# Designing a minibinder for a Sphingomonadaceae STAS/SEC14 domain-containing protein

This site on a STAS/SEC14 domain-containing protein from Sphingomonadaceae mixes greasy and charged chemistry. A helix presents leucine and methionine among arginines, while a nearby loop offers a valine and exposed backbone. A binder has to cover the nonpolar patches without stranding the polar groups around them. All structures and outcomes here are computed, and none is measured experimentally.

Target sequence: MYEITFRPAIDLIDIKWSGAFSPDIVATYAREVYAGFTSHKFSPGYLLRIDMSESAVQPQDAVVAFGEMFDGFPKASRIAIVTPSRLARMQVQRVMTQPYLRVFDRAEPALAWLTDRQTCLA

Starting binder, 92 residues: GPVSRELRRLVRRGARLVRRVDRGPDDDLDELIELEVVLRRIARDPEKRRAVRRAARASGSREIAAIAALVEQYEEFRAQLRRRLEAARRRQ

Computed backbone of the complex, before any changes:
Amino acid sequence: MYEITFRPAIDLIDIKWSGAFSPDIVATYAREVYAGFTSHKFSPGYLLRIDMSESAVQPQDAVVAFGEMFDGFPKASRIAIVTPSRLARMQVQRVMTQPYLRVFDRAEPALAWLTDRQTCLA
Amino acid sequence: GPVSRELRRLVRRGARLVRRVDRGPDDDLDELIELEVVLRRIARDPEKRRAVRRAARASGSREIAAIAALVEQYEEFRAQLRRRLEAARRRQ
């Protein structure tokens, strides 16, 4: 399951991900994200938050499909992954190595980091 | 049968370890080592691997799903744990 909220006023794509994904669900998710990206007139350099707090460690094929989607999609300037699960954080660290990605245990600090202009310059 | 009973014990222990590891500090390696032992016993037995995959599809448990995924990723998880143990040894 997923929910995508586009917030163009702050240049944010805000995603909630719950449960495990199959490759088919990830493909549908990718098409929906691309369509919303285009219709809301986003550009490369946008902000991305993915809240996985209701998910556990994902199946490997779902994580691979997710990583492939990021590689083929216009690049975010910052990606925040939200998960309180230590095992899920370890999984993200094995699979997603983007230097502009950070992992948080709660959603509020993630949003603060995404929207802090001073950290963008560091 | 005997495999089913042993697997139920491994899965119960694994589920408890998943919950503890998930809420534990990042520098607590002892529970990761215990979890690795459980995952190894499942990952190295093809019958147990198949059975835990079936249980994850049937149960809806986040912990059993995590065990199944970690078993599938066992060699990567083991390599990651080894790197953390080596880093900790260098620091004393």

Residues belong to the binder unless marked as the target's. Initially, helices 1 and 2 and their connecting loop surround target Ser85, Arg86 and Leu87, while helix 4 runs from target Val57 to Met90 and Arg94. Each design is compared with the parent sequence, the best one up to that point.

## p.Asp22Asn + p.Gln80Glu

Predicted affinity falls. In helix 1, Asn22 keeps the aspartate's hydrogen bonds to target Ser85 and the backbone of target Arg86 and Leu87. In helix 4, Gln80 hydrogen-bonds to target Arg94 and the Met90 backbone, whereas Glu80 only grazes them, perhaps because a carboxylate cannot donate to a backbone carbonyl. Asp26 also loses its salt bridge to target Arg86.

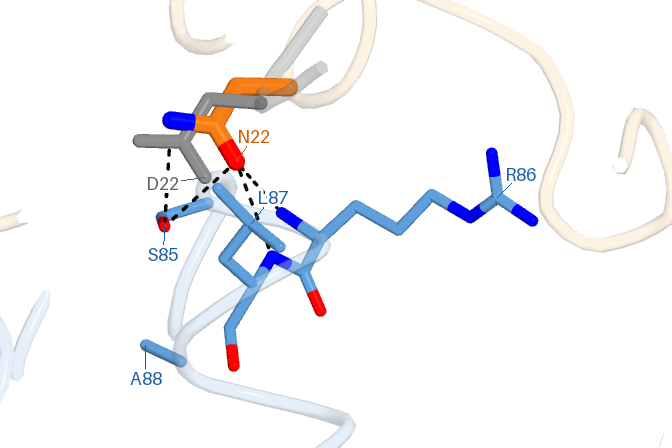
The p.Asp22Asn swap beside target Ser85, Arg86 and Leu87, with the old side chain gray, the new one orange and target residues blue. Only one of the repeated predictions is pictured each time, with dashes for its possible hydrogen bonds; the description keeps to bonds found in a majority of the models.

## p.Asp22Asn + p.Glu72Gln + p.Gln80His

The modelled interaction gets much weaker. Asn22 again keeps its contacts, and position 72 in helix 4 stays marginal. His80 rests against target Met90 but lacks the glutamine's hydrogen bonds. Gln73 and Arg84 lose contacts too, suggesting that helix 4 sits less well.

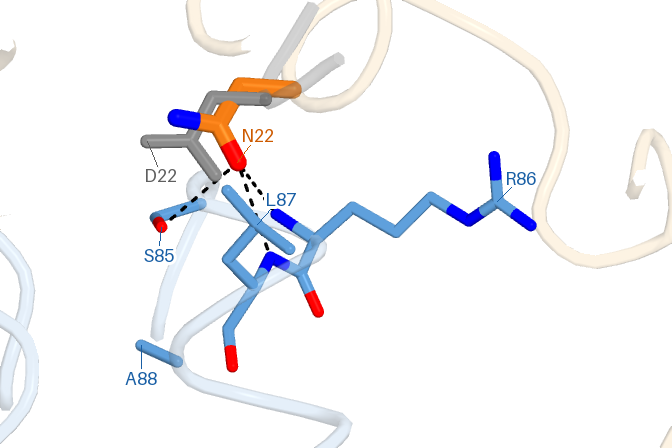
The p.Asp22Asn swap with target Ser85, Arg86 and Leu87.

## p.Phe77Pro + p.Arg84Leu

Computed binding goes down sharply. Both original helix 4 residues lie against target Met90, and Arg84 hydrogen-bonds to target Gln93. Neither replacement keeps a lasting contact. Proline may distort the helix, which would fit Gln73 and Gln80 losing their bonds to the target backbone.

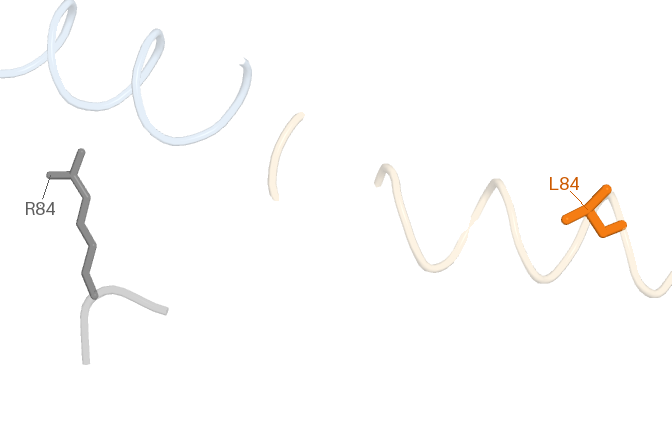
The p.Arg84Leu swap, with the old binder overlaid on the new pose and no target residue near enough to draw.

## p.Phe77His + p.Gln80Asn + p.Arg84Lys

This design is predicted to bind more weakly. His77 gives up the phenylalanine's contact with target Met90, and Asn80, a carbon shorter than glutamine, seems unable to reach its hydrogen-bond partners. Lys84 still touches target Met90 but drops the bond to target Gln93. A new contact between Arg62 and target Ala56 does not compensate.

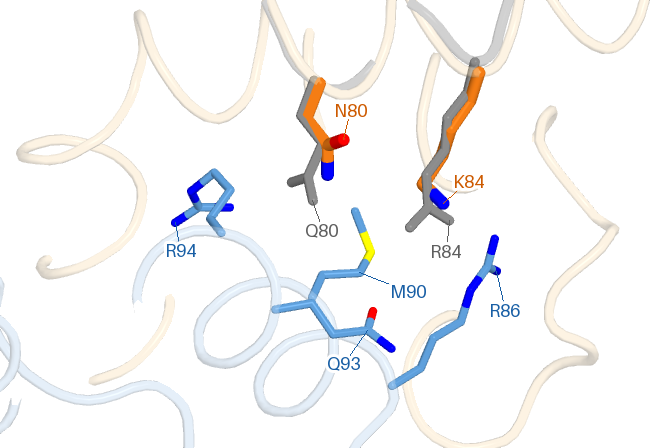
The p.Gln80Asn and p.Arg84Lys swaps near target Met90, Gln93 and Arg94.

## p.Asp22Leu + p.Leu32Gln

The pair is predicted to be very damaging. The complex cannot be modelled reliably, so only the old contacts offer clues. Leucine cannot make Asp22's side-chain hydrogen bonds, and glutamine puts a polar group where Leu32, in helix 2, covers target Arg86 and Met90. Either mismatch could be responsible.

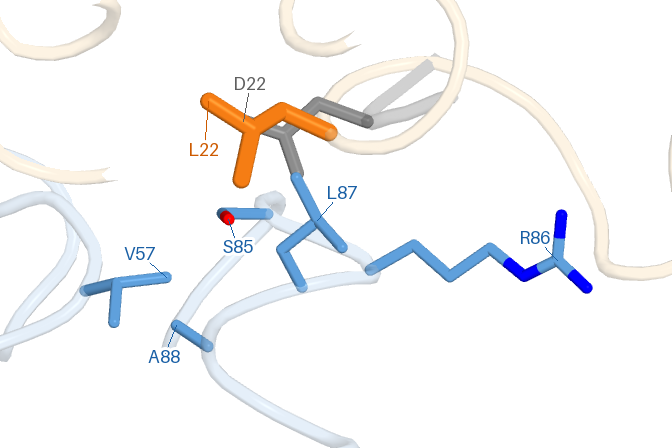
The p.Asp22Leu swap laid onto the parent's pose, near target Ser85, Arg86 and Leu87.

## p.Arg62Asp + p.Glu72Arg + p.Gln73Phe

Computed binding goes down with these helix 4 swaps. Two previously marginal positions gain contacts: Asp62 meets target Ala56, and Arg72 forms a salt bridge with target Asp61. Phe73 lies against target Gln60 and Asp61 but cannot reproduce Gln73's hydrogen bonds to target Arg94 and the Gln58 backbone. That loss plausibly outweighs the gains.

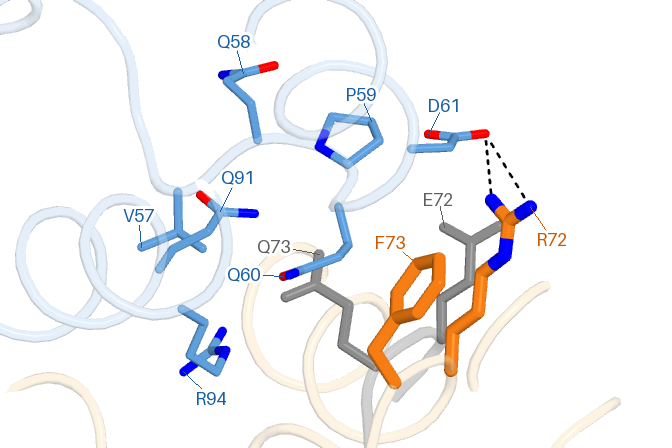
The p.Gln73Phe and p.Glu72Arg swaps near target Gln58, Gln60, Asp61 and Arg94.

## p.Ala66Pro + p.Gln80Met

Predicted affinity falls steeply, and the binder's placement becomes uncertain. Ala66 sits against target Val57, where a proline could disrupt helix 4. Methionine is about as long as Gln80 but lacks its hydrogen-bonding amide.

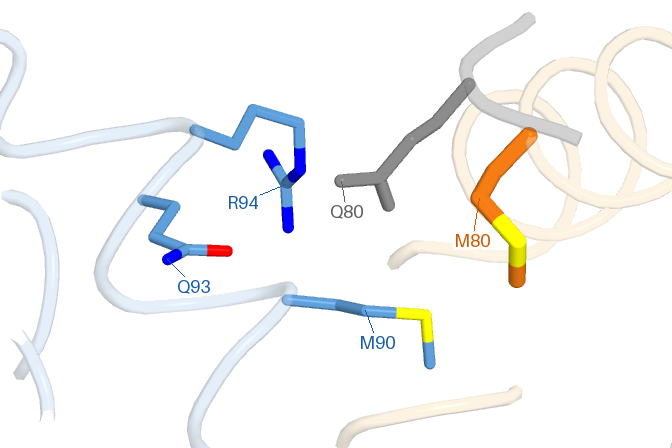
The p.Gln80Met swap with target Met90, Gln93 and Arg94.

## p.Arg62Lys + p.Gln73Leu

The modelled interaction gets far weaker, with no dependable binding arrangement. Lysine keeps the charge at a position that only brushes the target. Leucine is the likelier cause, since, like phenylalanine, it removes the amide that links Gln73 to target Gln58 and Arg94.

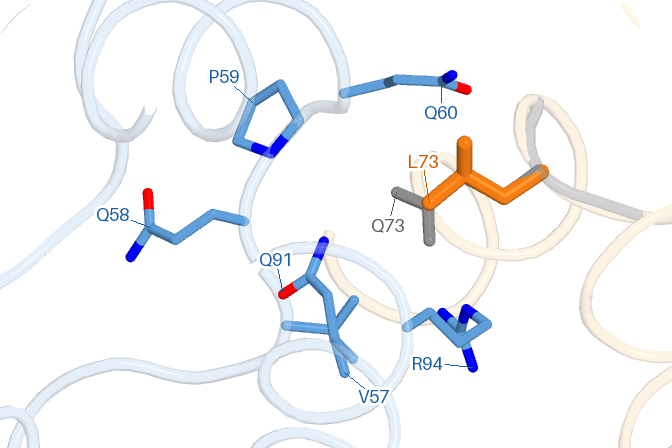
The p.Gln73Leu swap laid onto the parent's pose, near target Gln58, Gln60 and Arg94.

## p.Pro25Glu + p.Leu35Phe

This design is predicted to bind much more weakly, and its position on the target is unresolved. Pro25 hydrogen-bonds through its backbone to target Arg86, and its ring may hold the loop in shape. Leu35, in helix 2, meets target Leu87, where phenylalanine may be too bulky.

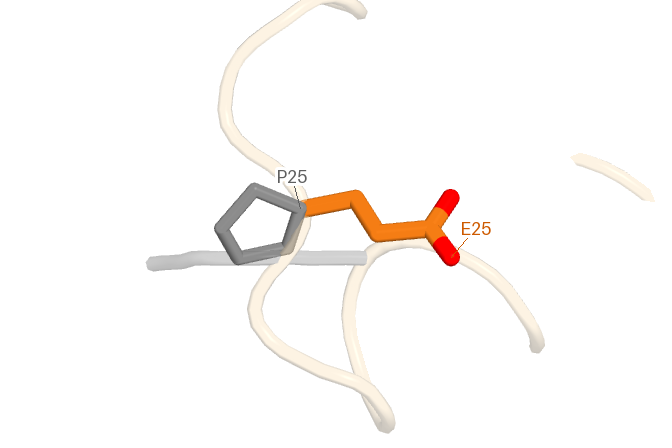
The p.Pro25Glu swap laid onto the parent's pose, with no target residue within drawing range.

## p.Gln80Tyr + p.Arg84Met

Predicted affinity falls. Tyr80 touches target Met90 without the glutamine's hydrogen bonds. Met84 removes a positive charge near target Arg86, but also gives up contact with target Met90 and Gln93. These losses appear to outweigh both the charge relief and a new contact between Glu76 and target Arg94.

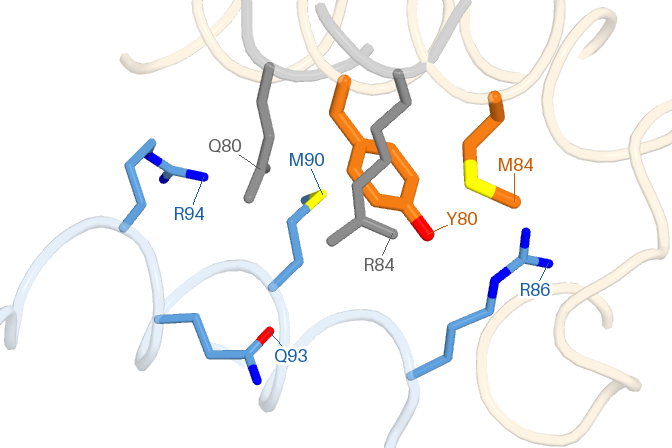
The p.Gln80Tyr and p.Arg84Met swaps near target Arg86, Met90, Gln93 and Arg94.

## p.Gly24Ala + p.Leu29Phe

Computed binding goes up, and this design becomes the parent sequence. Loop position 24 and helix 2 position 29 only skim target Arg86, before and after. Arg84 no longer sits near that like charge, though it also leaves target Met90. The contacts do not clearly explain the gain; a steadier loop is one possibility.

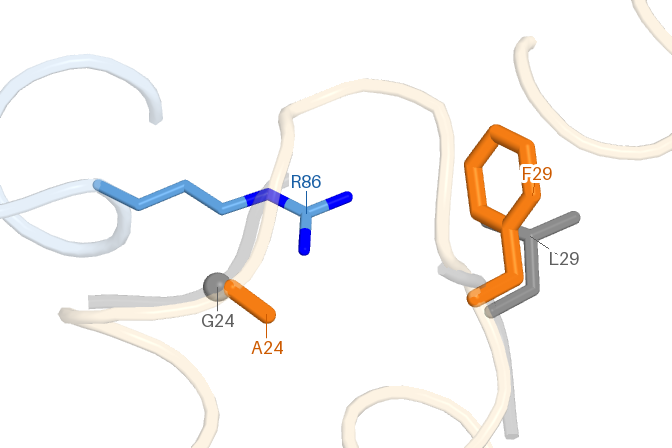
The p.Gly24Ala and p.Leu29Phe swaps beside target Arg86.

## p.Ala65Gln + p.Ala66Ser + p.Arg78His

The combination is predicted to be advantageous, and all three helix 4 swaps carry forward into the parent sequence. Ser66 keeps the alanine's contact with target Val57 and adds a hydrogen bond to its backbone. Ala69 and Leu70 now meet that valine too, and Arg84 returns to target Met90. Gln65 newly brushes the target's loops, while position 78 stays off the interface. A closer fit around the valine is a plausible explanation, although no swap is tested alone.

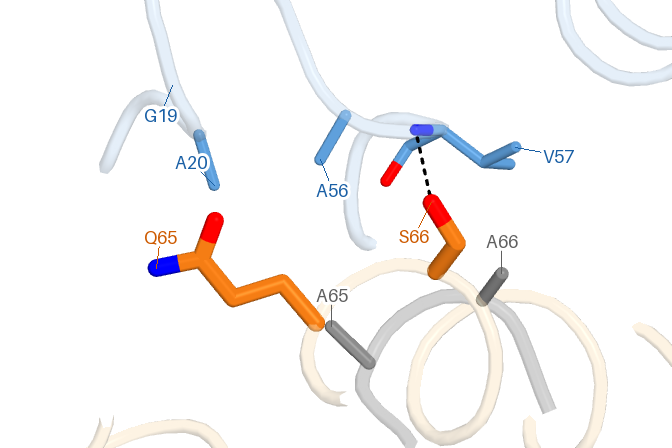
The p.Ala66Ser and p.Ala65Gln swaps with target Gly19, Ala20, Ala56 and Val57.

## p.Asp22Asn + p.Arg23Ala + p.Ala58Arg

The modelled interaction gets weaker. Asn22 keeps its hydrogen bonds, and neither position 23 in helix 1 nor 58 in helix 3 has lasting target contact. The effect looks indirect: although Arg62 gains a bond to the target Glu54 backbone, Ser66 loses its bond to target Val57, Leu70 leaves that valine, and Val21 leaves target Arg86.

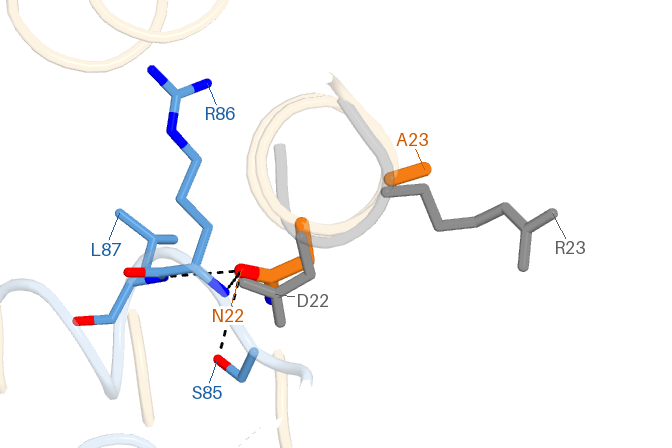
The p.Asp22Asn and p.Arg23Ala swaps near target Ser85, Arg86 and Leu87.

## p.Val21Ala + p.Asp22Asn + p.Glu72Asp

This design is predicted to bind more weakly. In the parent sequence, helix 1's Val21 nestles against target Arg86 and Leu87, and Glu72 now hydrogen-bonds to the target Gln60 backbone. Ala21 hardly reaches its partners and Asp72 loses contact, while Asn22 keeps its bonds. The shortened side chains are the likely cost.

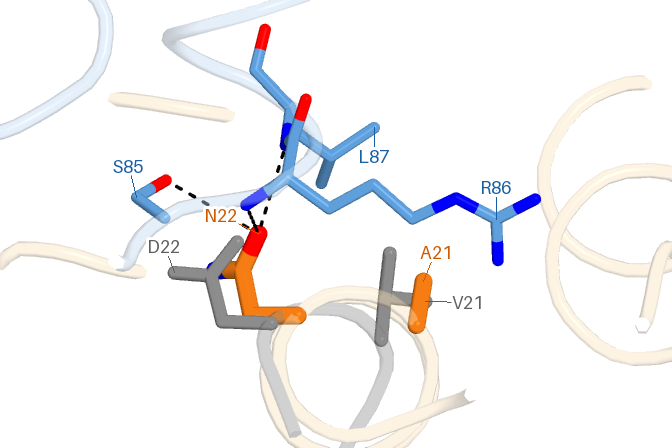
The p.Asp22Asn and p.Val21Ala swaps beside target Ser85, Arg86 and Leu87.

## p.Asp22Asn + p.Ala58Arg

Predicted affinity falls even with Arg23 retained, so its removal is not needed for a decline. Asn22 holds its bonds and Arg58 stays off the target. Again Arg62 bonds to the target Glu54 backbone and Val21 leaves target Arg86, which explains little by itself.

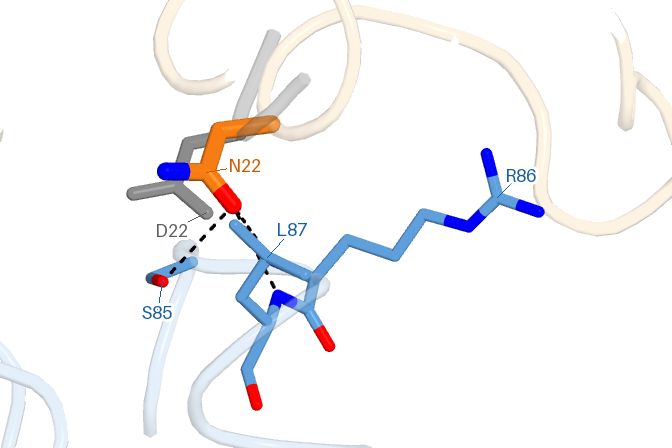
The p.Asp22Asn swap among target Ser85, Arg86 and Leu87.

## p.Val21Ala + p.Arg23Ala + p.Glu72Asp

Computed binding drops a long way. Ala21 touches target Leu87 but not Arg86, Asp72 again loses target Gln60, and Ala23 remains out of contact. Ser66's bond to target Val57 and Arg84's contact with target Met90 also disappear. Since Asp22 is intact, this strengthens the case against shortening positions 21 and 72 together.

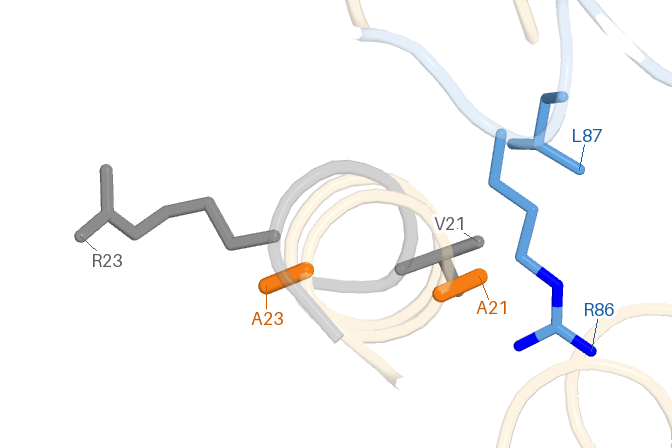
The p.Val21Ala and p.Arg23Ala swaps near target Arg86 and Leu87.

## p.Asp22Asn + p.Arg44Asp

The pair is predicted to be tolerated, with essentially no change, and the parent sequence stays. Asn22 preserves its hydrogen bonds, position 44 in helix 2 remains off the interface, and Arg62 gains a bond to the target Ser53 backbone. Unless the swaps offset each other, asparagine costs little here, which points toward p.Ala58Arg in the designs combining those two.

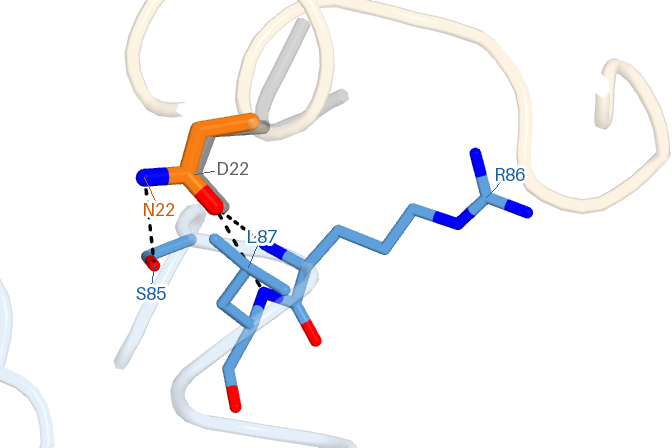
The p.Asp22Asn swap next to target Ser85, Arg86 and Leu87.

## The resulting binder

The best design carries p.Gly24Ala + p.Leu29Phe + p.Ala65Gln + p.Ala66Ser + p.Arg78His. It is predicted to bind far more tightly than the starting binder, and its interface is modelled with confidence.

Final sequence: GPVSRELRRLVRRGARLVRRVDRAPDDDFDELIELEVVLRRIARDPEKRRAVRRAARASGSREIQSIAALVEQYEEFHAQLRRRLEAARRRQ

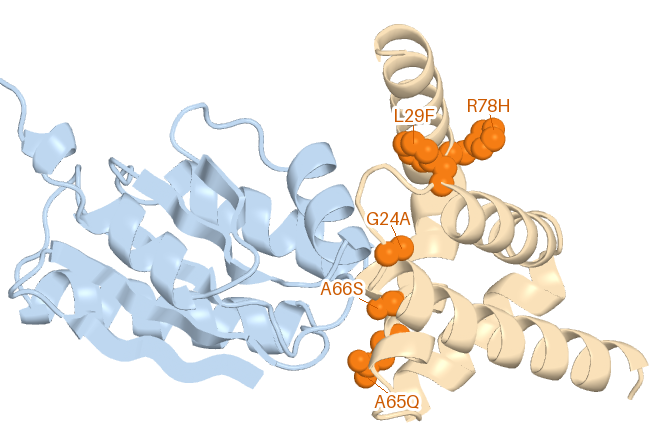
The whole final complex, with the target pale blue, the binder pale orange and side chains that differ from the start as orange spheres.

## What this target wants

The predictions favor nonpolar cover closely bordered by hydrogen bonds, though every lesson is inferred from combined swaps. Val18, Val21, Leu35 and Leu70 cover target Leu87, while Leu32 and Phe77 cover target Met90. Position 22 suits a small polar group, aspartate or probably asparagine, facing target Ser85 and the adjoining backbone. The loop backbone at Pro25, Asp26 and Asp28 holds target Arg86, and Asp26 pairs with target Arg86 and Arg89. Ala24 and Phe29 are favored as a pair nearby.

Along helix 4, the predictions favor a small hydroxyl at 66 beside target Val57, glutamate's reach at 72, and arginine at 84 for target Gln93. Glutamine is preferred at 73 and 80, where its amide can link the target's backbone with target Arg94. Every design replacing either glutamine is predicted to bind more weakly.

The modelled results argue against prolines in helix 4, greasy replacements for hydrogen-bonding residues, shorter side chains at 21 and 72, and possibly arginine at 58. A new salt bridge is no guarantee of better predicted binding when existing hydrogen bonds are lost along the way.